Engineer: The target is an N-acetyltransferase from a Hadesarchaea archaeon.

Target sequence: MRVEKSREGNLQRYECWDTFTVAGFAVVRIDECVQILDINVRREWRGRGVGSGLLAAILDDFGDRRITAEVFEERLPWYERSGFRRVGEKGPLVVVEFSPSLTRKGASGNP

Starting minibinder: GLEEIKKLVESGEFITPEQAAEAIEMIKEFSVEELKELLKFIKKEVGKGGSPHKYRKQVAALITALRELLAAN

Structure prediction before any mutation:
């Protein structure tokens, strides 16, 4: 599987491909900080690392910036494993943030 | 009913604001047990990797309505 990237204006799209099928995709908005607008993995591809691969690609590109997302609380542990932390809430959604001054510093020297 | 809403949430790709509003009206007639079952199902679905971020607002509104109905008994 491979991750393909495309950019339109301040939106960047990531697609994880398996041969002829998009197994999942992600979309980020690039402003003063980076906002993850969407990470979507097709039902039959869930549990196979597609989402983690998409998030890793986002962090490779923007891990030197603040990254935010509004996510279901049930997905919080998944984001926390990648260095995001809970910073707020919006109803049943939680707001998570990746801060390079707190997280990337500790990952200095990782290939 | 209940199974219809479960299929809507499970699909994830096709939840419109109109579909969410219709579901919110339908659950007003649900029993407490049906409300509990649906809320549990939705939380399980959104906890799976790659849940539809695009439609999270519609799903969030449904969760909010379920919580309000359960709080009202």
């Amino acid at each position: 599987m491979r991750v393909e990237k495309s950019r339109e204006g301040n939106l960047q799209r990531y697609e994880c491909w398996d041969t002829f099928t998009v197994a999942g995709f992600a979309v980020v908005r690039i402003d003063e900080c980076v906002q993850i607008l969407d990470i979507n993995v097709r039902r039959e591809w869930r549990g196979r690392g597609v989402g983690s691969g998409l998030l890793a690609a986002i962090l490779d590109d923007f891990g030197d910036r603040r990254i935010t997302a509004e996510v279901f609380e049930e997905r919080l542990p998944w984001y926390e494993r990648s260095g995001f932390r809970r910073v707020g809430e919006k109803g049943p959604l939680v707001v998570v943030e990746f801060s390079p001054s707190l997280t990337r510093k500790g990952a200095s020297g990782n290939p | 009913g209940l199974e219809e809403i479960k299929k809507l949430v499970e699909s994830g790709e096709f939840i419109t604001p109109e579909q969410a509003a219709e579901a919110i009206e339908m659950i007003k007639e649900f029993s407490v047990e049906e409300l509990k079952e649906l809320l549990k199902f939705i939380k399980k679905e959104v906890g799976k990797g790659g849940s539809p971020h695009k439609y999270r607002k519609q799903v969030a509104a449904l969760i909010t309505a379920l919580r309000e109905l359960l709080a009202a008994n």

All structures and binding outcomes discussed here are computed, not measured.

The first trial is V46L+G47H. What happens?

Analyst: Binder V46 rests against target F72 and E74, and the G47 backbone hydrogen-bonds to target R75. Predicted affinity falls. No reliable bound arrangement emerges, so it is only a guess that larger side chains crowd this end of helix 3.

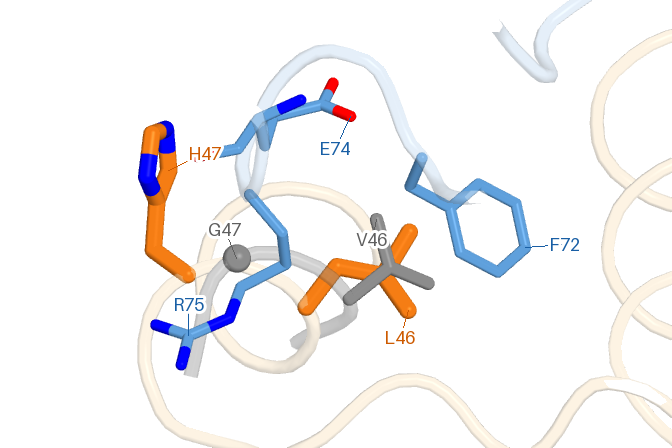
V46L+G47H near target F72, E74 and R75, with old side chains gray, new ones orange and target residues blue. These views use one predicted model apiece and draw its polar contacts as dashes; the description keeps to bonds found in a majority of the models.

Engineer: What about E45W+V46N?

Analyst: Binder E45 grazes target R46, while V46 lies on target F72 and E74. The pair is expected to reduce affinity. The binder's placement is again uncertain, though polar asparagine may be a poor partner for an aromatic ring.

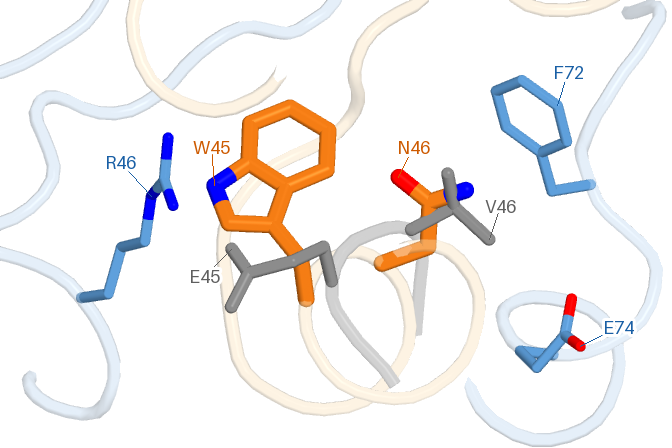
E45W+V46N with target R46, F72 and E74.

Engineer: And S51Q+H53R?

Analyst: The binder's loop residue S51 brushes target I39, N40 and F72. H53, in helix 4, packs and hydrogen-bonds with target L37 and D38. Predicted affinity rises sharply, making this the running best. Q51 lightly touches target D38, I39 and R46, while R53 still meets target L37 and bonds through its backbone to D38. Binder G12 gains a bond to target R46, and E10 loses its salt bridge to target R43. Arginine plausibly suits the acidic D38, but neither swap is isolated.

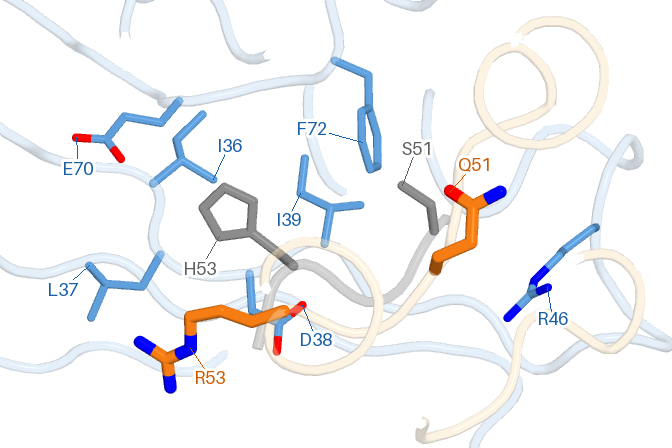
S51Q+H53R with target L37, D38, I39, R46 and F72.

Engineer: How does E13Y+V46I compare with that?

Analyst: Binder E13 skims target R43, and V46 contacts target F72 and E74. Here predicted affinity falls. Y13 finds no lasting partner, and I46 keeps valine's contacts. Binder K48 loses a backbone bond to target R75, and R53 approaches the positive target R29, either of which could contribute.

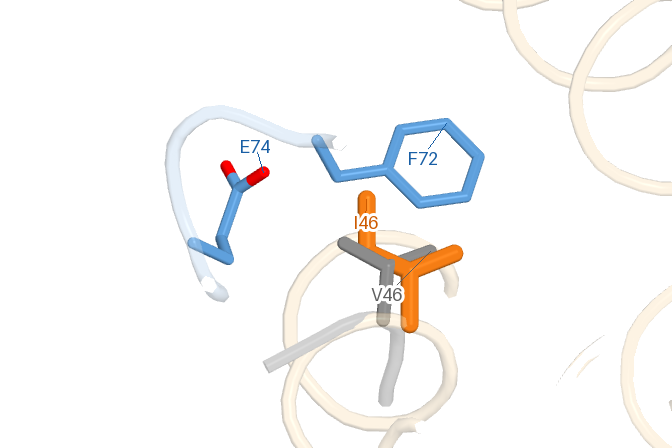
V46I with target F72 and E74.

Engineer: What does Q51T+R67K do?

Analyst: Binder Q51 loosely meets target D38, I39 and R46, and R67, in helix 4, leans on target P92. A large reduction in affinity is expected. T51 reaches target F72, but K67 disengages and binder G12 loses its bond to target R46. Branched threonine may constrain the loop, or arginine's reach may be missed.

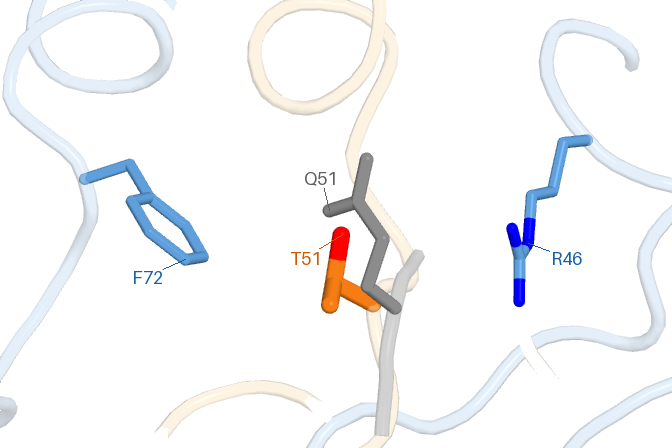
Q51T with target R46 and F72.

Engineer: And E10K+S11A, in helix 1?

Analyst: Both old residues graze target R43, and S11 also skims target R46. Predicted affinity is about unchanged, so the running best stays. K10 makes no steady contact. The A11 backbone bonds to target R43, perhaps offsetting bonds lost from binder G12 and G50 to target R46.

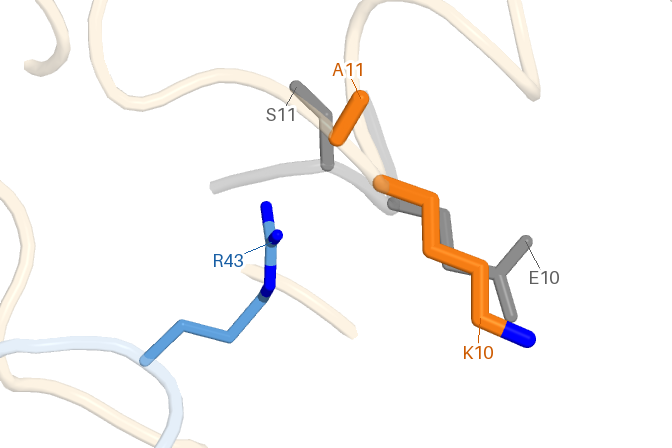
E10K+S11A with target R43.

Engineer: How about P52T+R56K?

Analyst: Binder P52 sits against target N40. R56, in helix 4, bonds to the backbones of target L37 and E70 and lies across F72 and L93. These swaps are expected to enhance affinity, and both carry forward. T52 still meets target N40, and K56 retains target E70 and F72. Binder Q51 gains a backbone-to-backbone hydrogen bond with target I39, and E10 regains its salt bridge, though G12 releases target R46. Removing proline may let the loop settle against the target's strand.

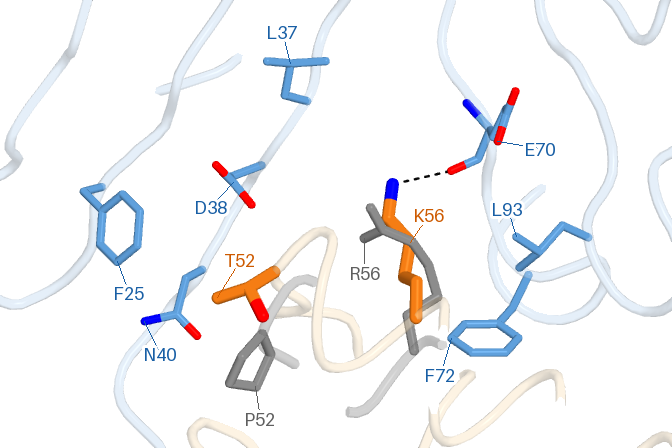
P52T+R56K with target L37, N40, E70, F72 and L93.

Engineer: What comes of K48E+R53Y?

Analyst: Binder K48 brushes target R75. In the running best, R53 packs against target L37 and D38 and forms a salt bridge with the latter. Predicted affinity falls steeply. Y53 hardly touches either, and binder Y55 leaves target F72. New salt bridges from binder E48 to target R46, and E45 to target R43 and R46, apparently cannot compensate.

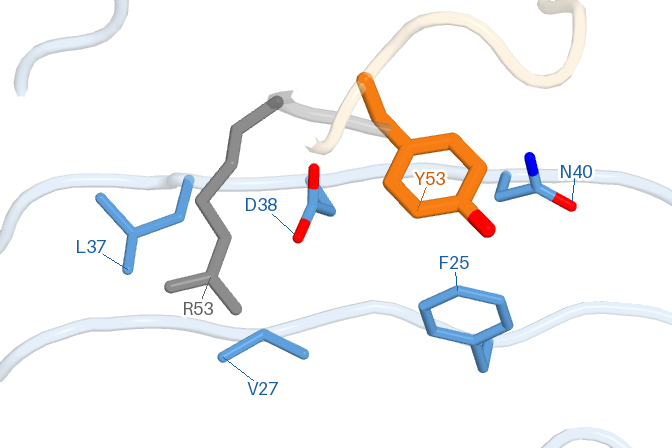
R53Y with target L37, D38 and N40.

Engineer: And K48E+Q51L?

Analyst: Binder K48 skims target R75, while Q51 bonds to target I39 and rests on F72. This combination is expected to reduce affinity. L51 preserves both contacts, and E48 only grazes target R46 and R75. Binder Y55 again loses target F72, which may outweigh a new bridge from binder E45 to target R43.

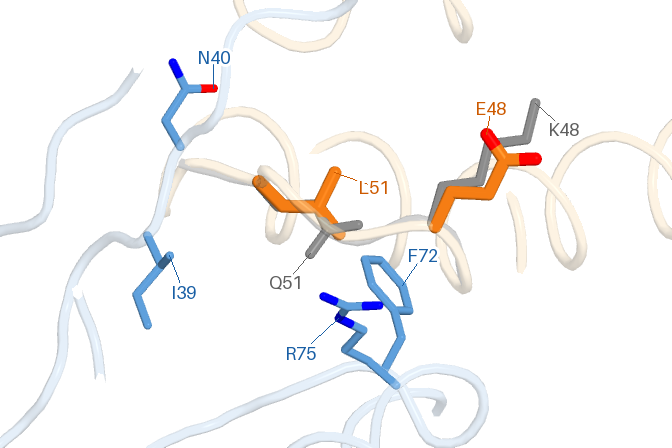
K48E+Q51L with target I39, F72 and R75.

Engineer: What about G47D+K56Q?

Analyst: Binder G47 bonds to target R75, and K56 bonds to the target E70 backbone while lying on F72. There is a large fall in predicted affinity. Those contacts survive, with D47 adding target E74 and Q56 adding target L93. Charge is a plausible cause: an acid arrives beside target E74 as a positive charge disappears near E70.

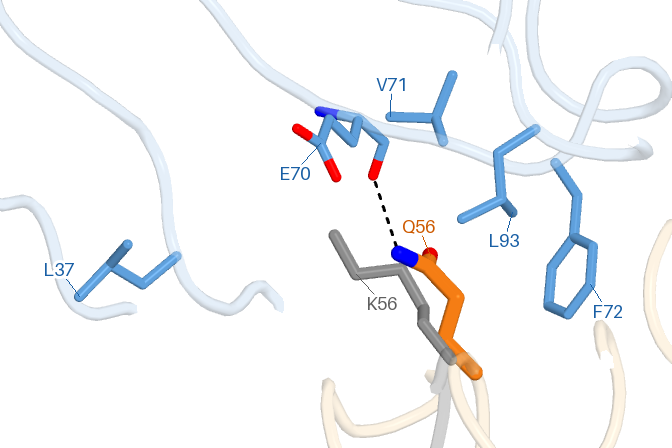
K56Q with target E70, F72 and L93.

Engineer: How does Q51L+R53N fare?

Analyst: Binder Q51 meets target I39 and F72, and R53 engages target L37 and D38. Predicted affinity falls sharply. L51 keeps glutamine's contacts, but N53 retains only the backbone bond to target D38, and binder Y55 loses target F72. Short, neutral asparagine probably cannot replace arginine's packing and salt bridge.

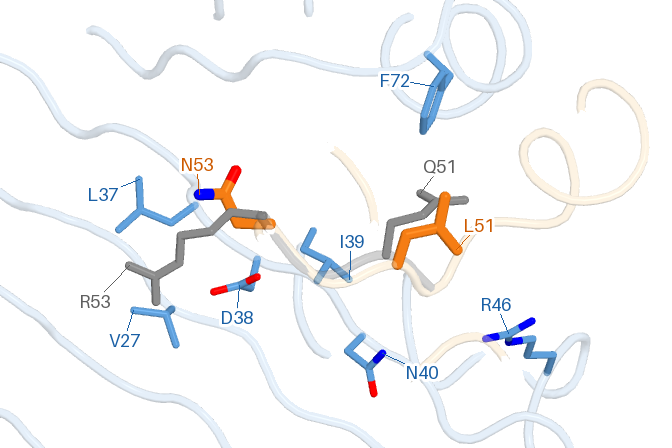
Q51L+R53N with target L37, D38, I39 and F72.

Engineer: And Q51D+A60F?

Analyst: Binder Q51 contacts target I39 and F72, and A60, in helix 4, nestles against target P92 and L93. The swaps are expected to reduce affinity greatly. D51 keeps its backbone bond, but both it and binder I63 lose target F72. F60 meets target G91 and P92. Its bulk may displace the helix, and aspartate may suit the aromatic patch poorly.

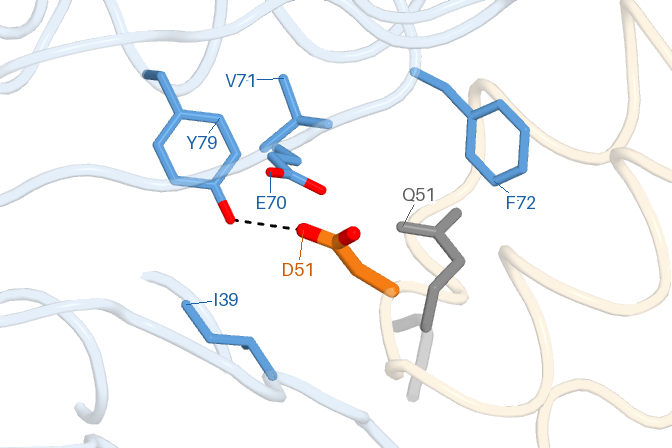
Q51D with target I39, E70 and F72.

Engineer: What happens with G50H+A60I?

Analyst: The binder's loop residue G50 lightly touches target I39, N40, V41 and R46, and A60 meets target P92 and L93. Predicted affinity falls a long way. H50 contacts target I39 and W78 and bonds to R75, while I60 adds target F72. However, binder E10 loses target R43 and Y55 loses target F72, suggesting that the added bulk disturbs the wider fit.

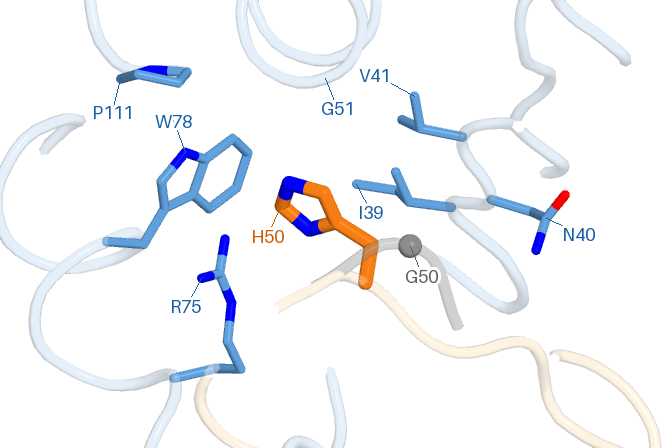
G50H with target I39, R75 and W78.

Engineer: And G50L+T52Y?

Analyst: Binder G50 skirts target I39 through V41 and R46, and T52 rests on target N40. Affinity is expected to be much reduced. L50 only brushes target N40 and R46, while Y52 spans target F25 and N40. Binder E10 and Y55 lose their partners again. The loop may need glycine's small size or backbone freedom.

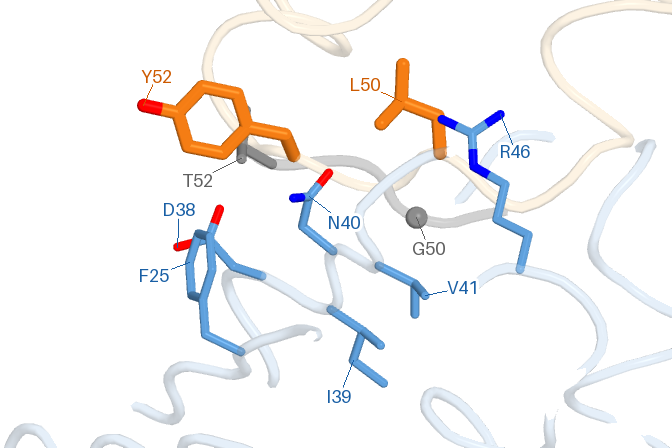
G50L+T52Y with target F25, N40 and R46.

Engineer: What does S11T+K54D do?

Analyst: Neither binder residue, in helices 1 and 4, steadily touches the target in the running best. Predicted affinity rises, and both swaps are kept. T11 just reaches target R43, D54 has no regular partner, and binder E10 loses its packing against target R43. The contacts don't explain this gain.

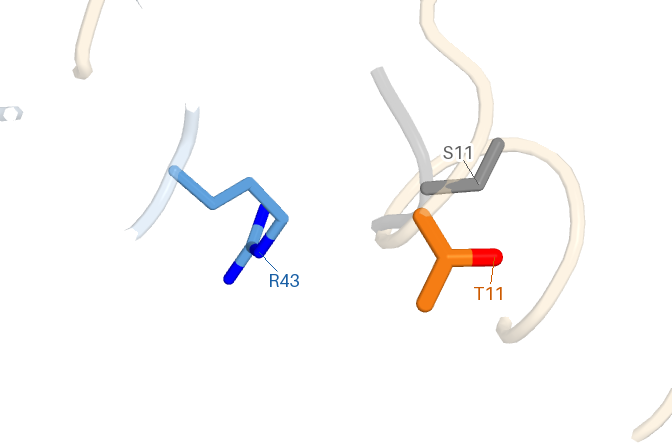
S11T with target R43.

Engineer: How about Q51A+T64S?

Analyst: Binder Q51 engages target I39 and F72, and T64 grazes target P92. Predicted affinity holds about level, and neither swap is kept. S64 behaves like threonine. A51 loses target F72 but still bonds to I39, suggesting that the backbone matters more than glutamine's packing.

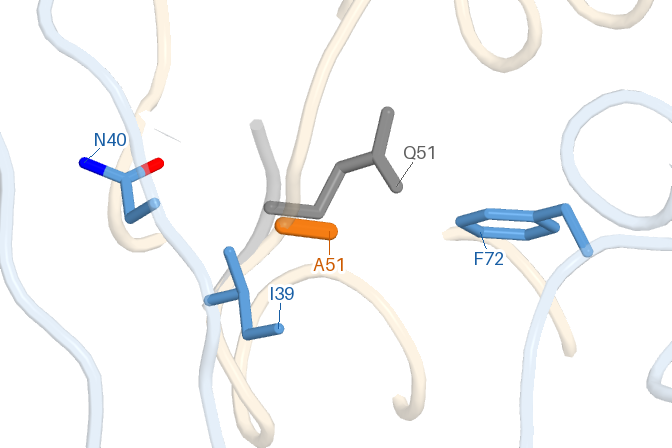
Q51A with target I39, N40 and F72.

Engineer: And T11S+Q51S?

Analyst: Binder T11 brushes target R43, and Q51 contacts target I39 and F72. Little change in affinity is expected, so the running best stands. S11 disengages, and S51 keeps only the backbone bond. Both restore starting residues, hinting that H53R and K54D drove their respective gains, though neither is tested alone.

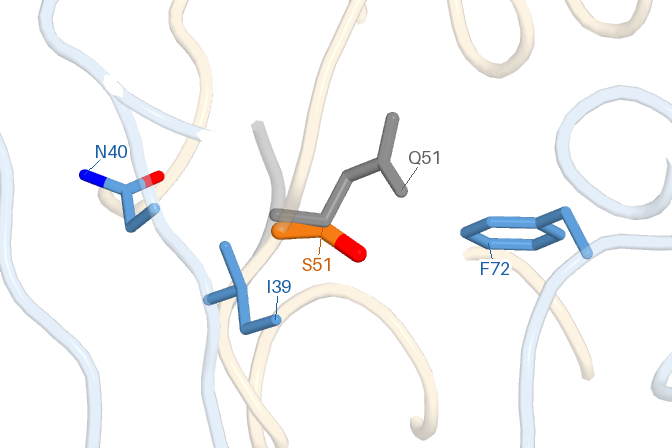
Q51S with target I39, N40 and F72.

Engineer: What about K43Q+E45D, in helix 3?

Analyst: Binder K43 lies against target E74, and E45 has no stable contact. Predicted affinity falls. Q43 keeps the packing, and D45 forms a salt bridge with target R43. Losing positive charge near target E74 may cost more than that bridge provides.

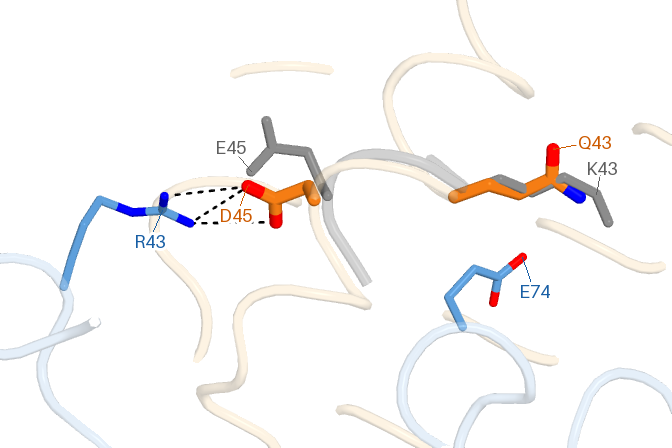
K43Q+E45D with target R43 and E74.

Engineer: And E45Y+R53A?

Analyst: Binder E45 lacks a steady partner, while R53 packs against target L37 and D38 and pairs with the latter's charge. This is expected to reduce affinity substantially. Y45 skims target R46, and A53 keeps only the backbone bond to target D38. As with tyrosine and asparagine at 53, the lost salt bridge and packing are the likely cause.

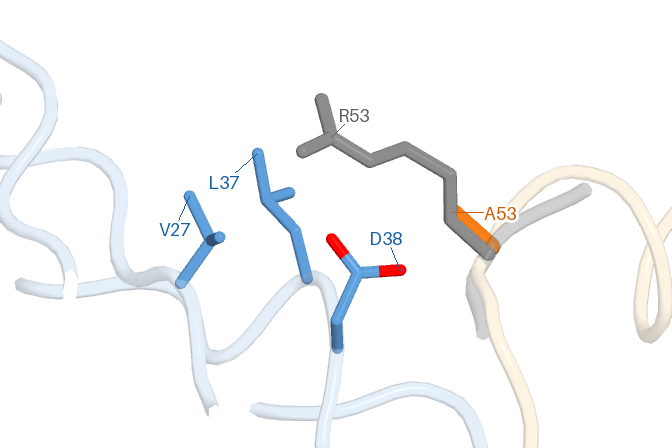
R53A with target V27, L37 and D38.

Engineer: Which design is best overall?

Analyst: The one carrying S11T+S51Q+P52T+H53R+K54D+R56K. Its predicted affinity is far above the starting design's, and its interface is modelled with confidence.

Final sequence: GLEEIKKLVETGEFITPEQAAEAIEMIKEFSVEELKELLKFIKKEVGKGGQTRDYKKQVAALITALRELLAAN

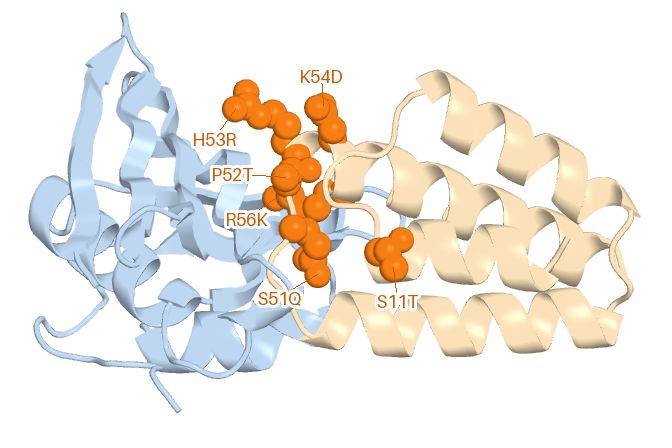
The final complex, with the target pale blue, the binder pale orange and side chains that differ from the start as orange spheres.

Engineer: So what does this target want from a binder?

Analyst: Because the swaps come in pairs, individual preferences are inferences. The predictions favor long, positive side chains near the target's acids: binder R53 at target D38, K56 near target E70, and K43 beside target E74. They also favor hydrophobic cover for target F72, P92 and L93, supplied by binder V46, Y55, V59, I63 and a small A60.

In the binder's loop, they favor glycine at 50, threonine at 52 and a backbone bond from 51 to target I39, with glutamine, alanine or serine all tolerated at 51. Aspartate at 54 accompanies a gain for unclear reasons.

They argue against replacing binder R53 or V46, enlarging G47, G50 or A60, and making positions 43, 48 or 56 less positive. Extra salt bridges to target R43 or R46 are not expected to make up for disturbing these core interactions.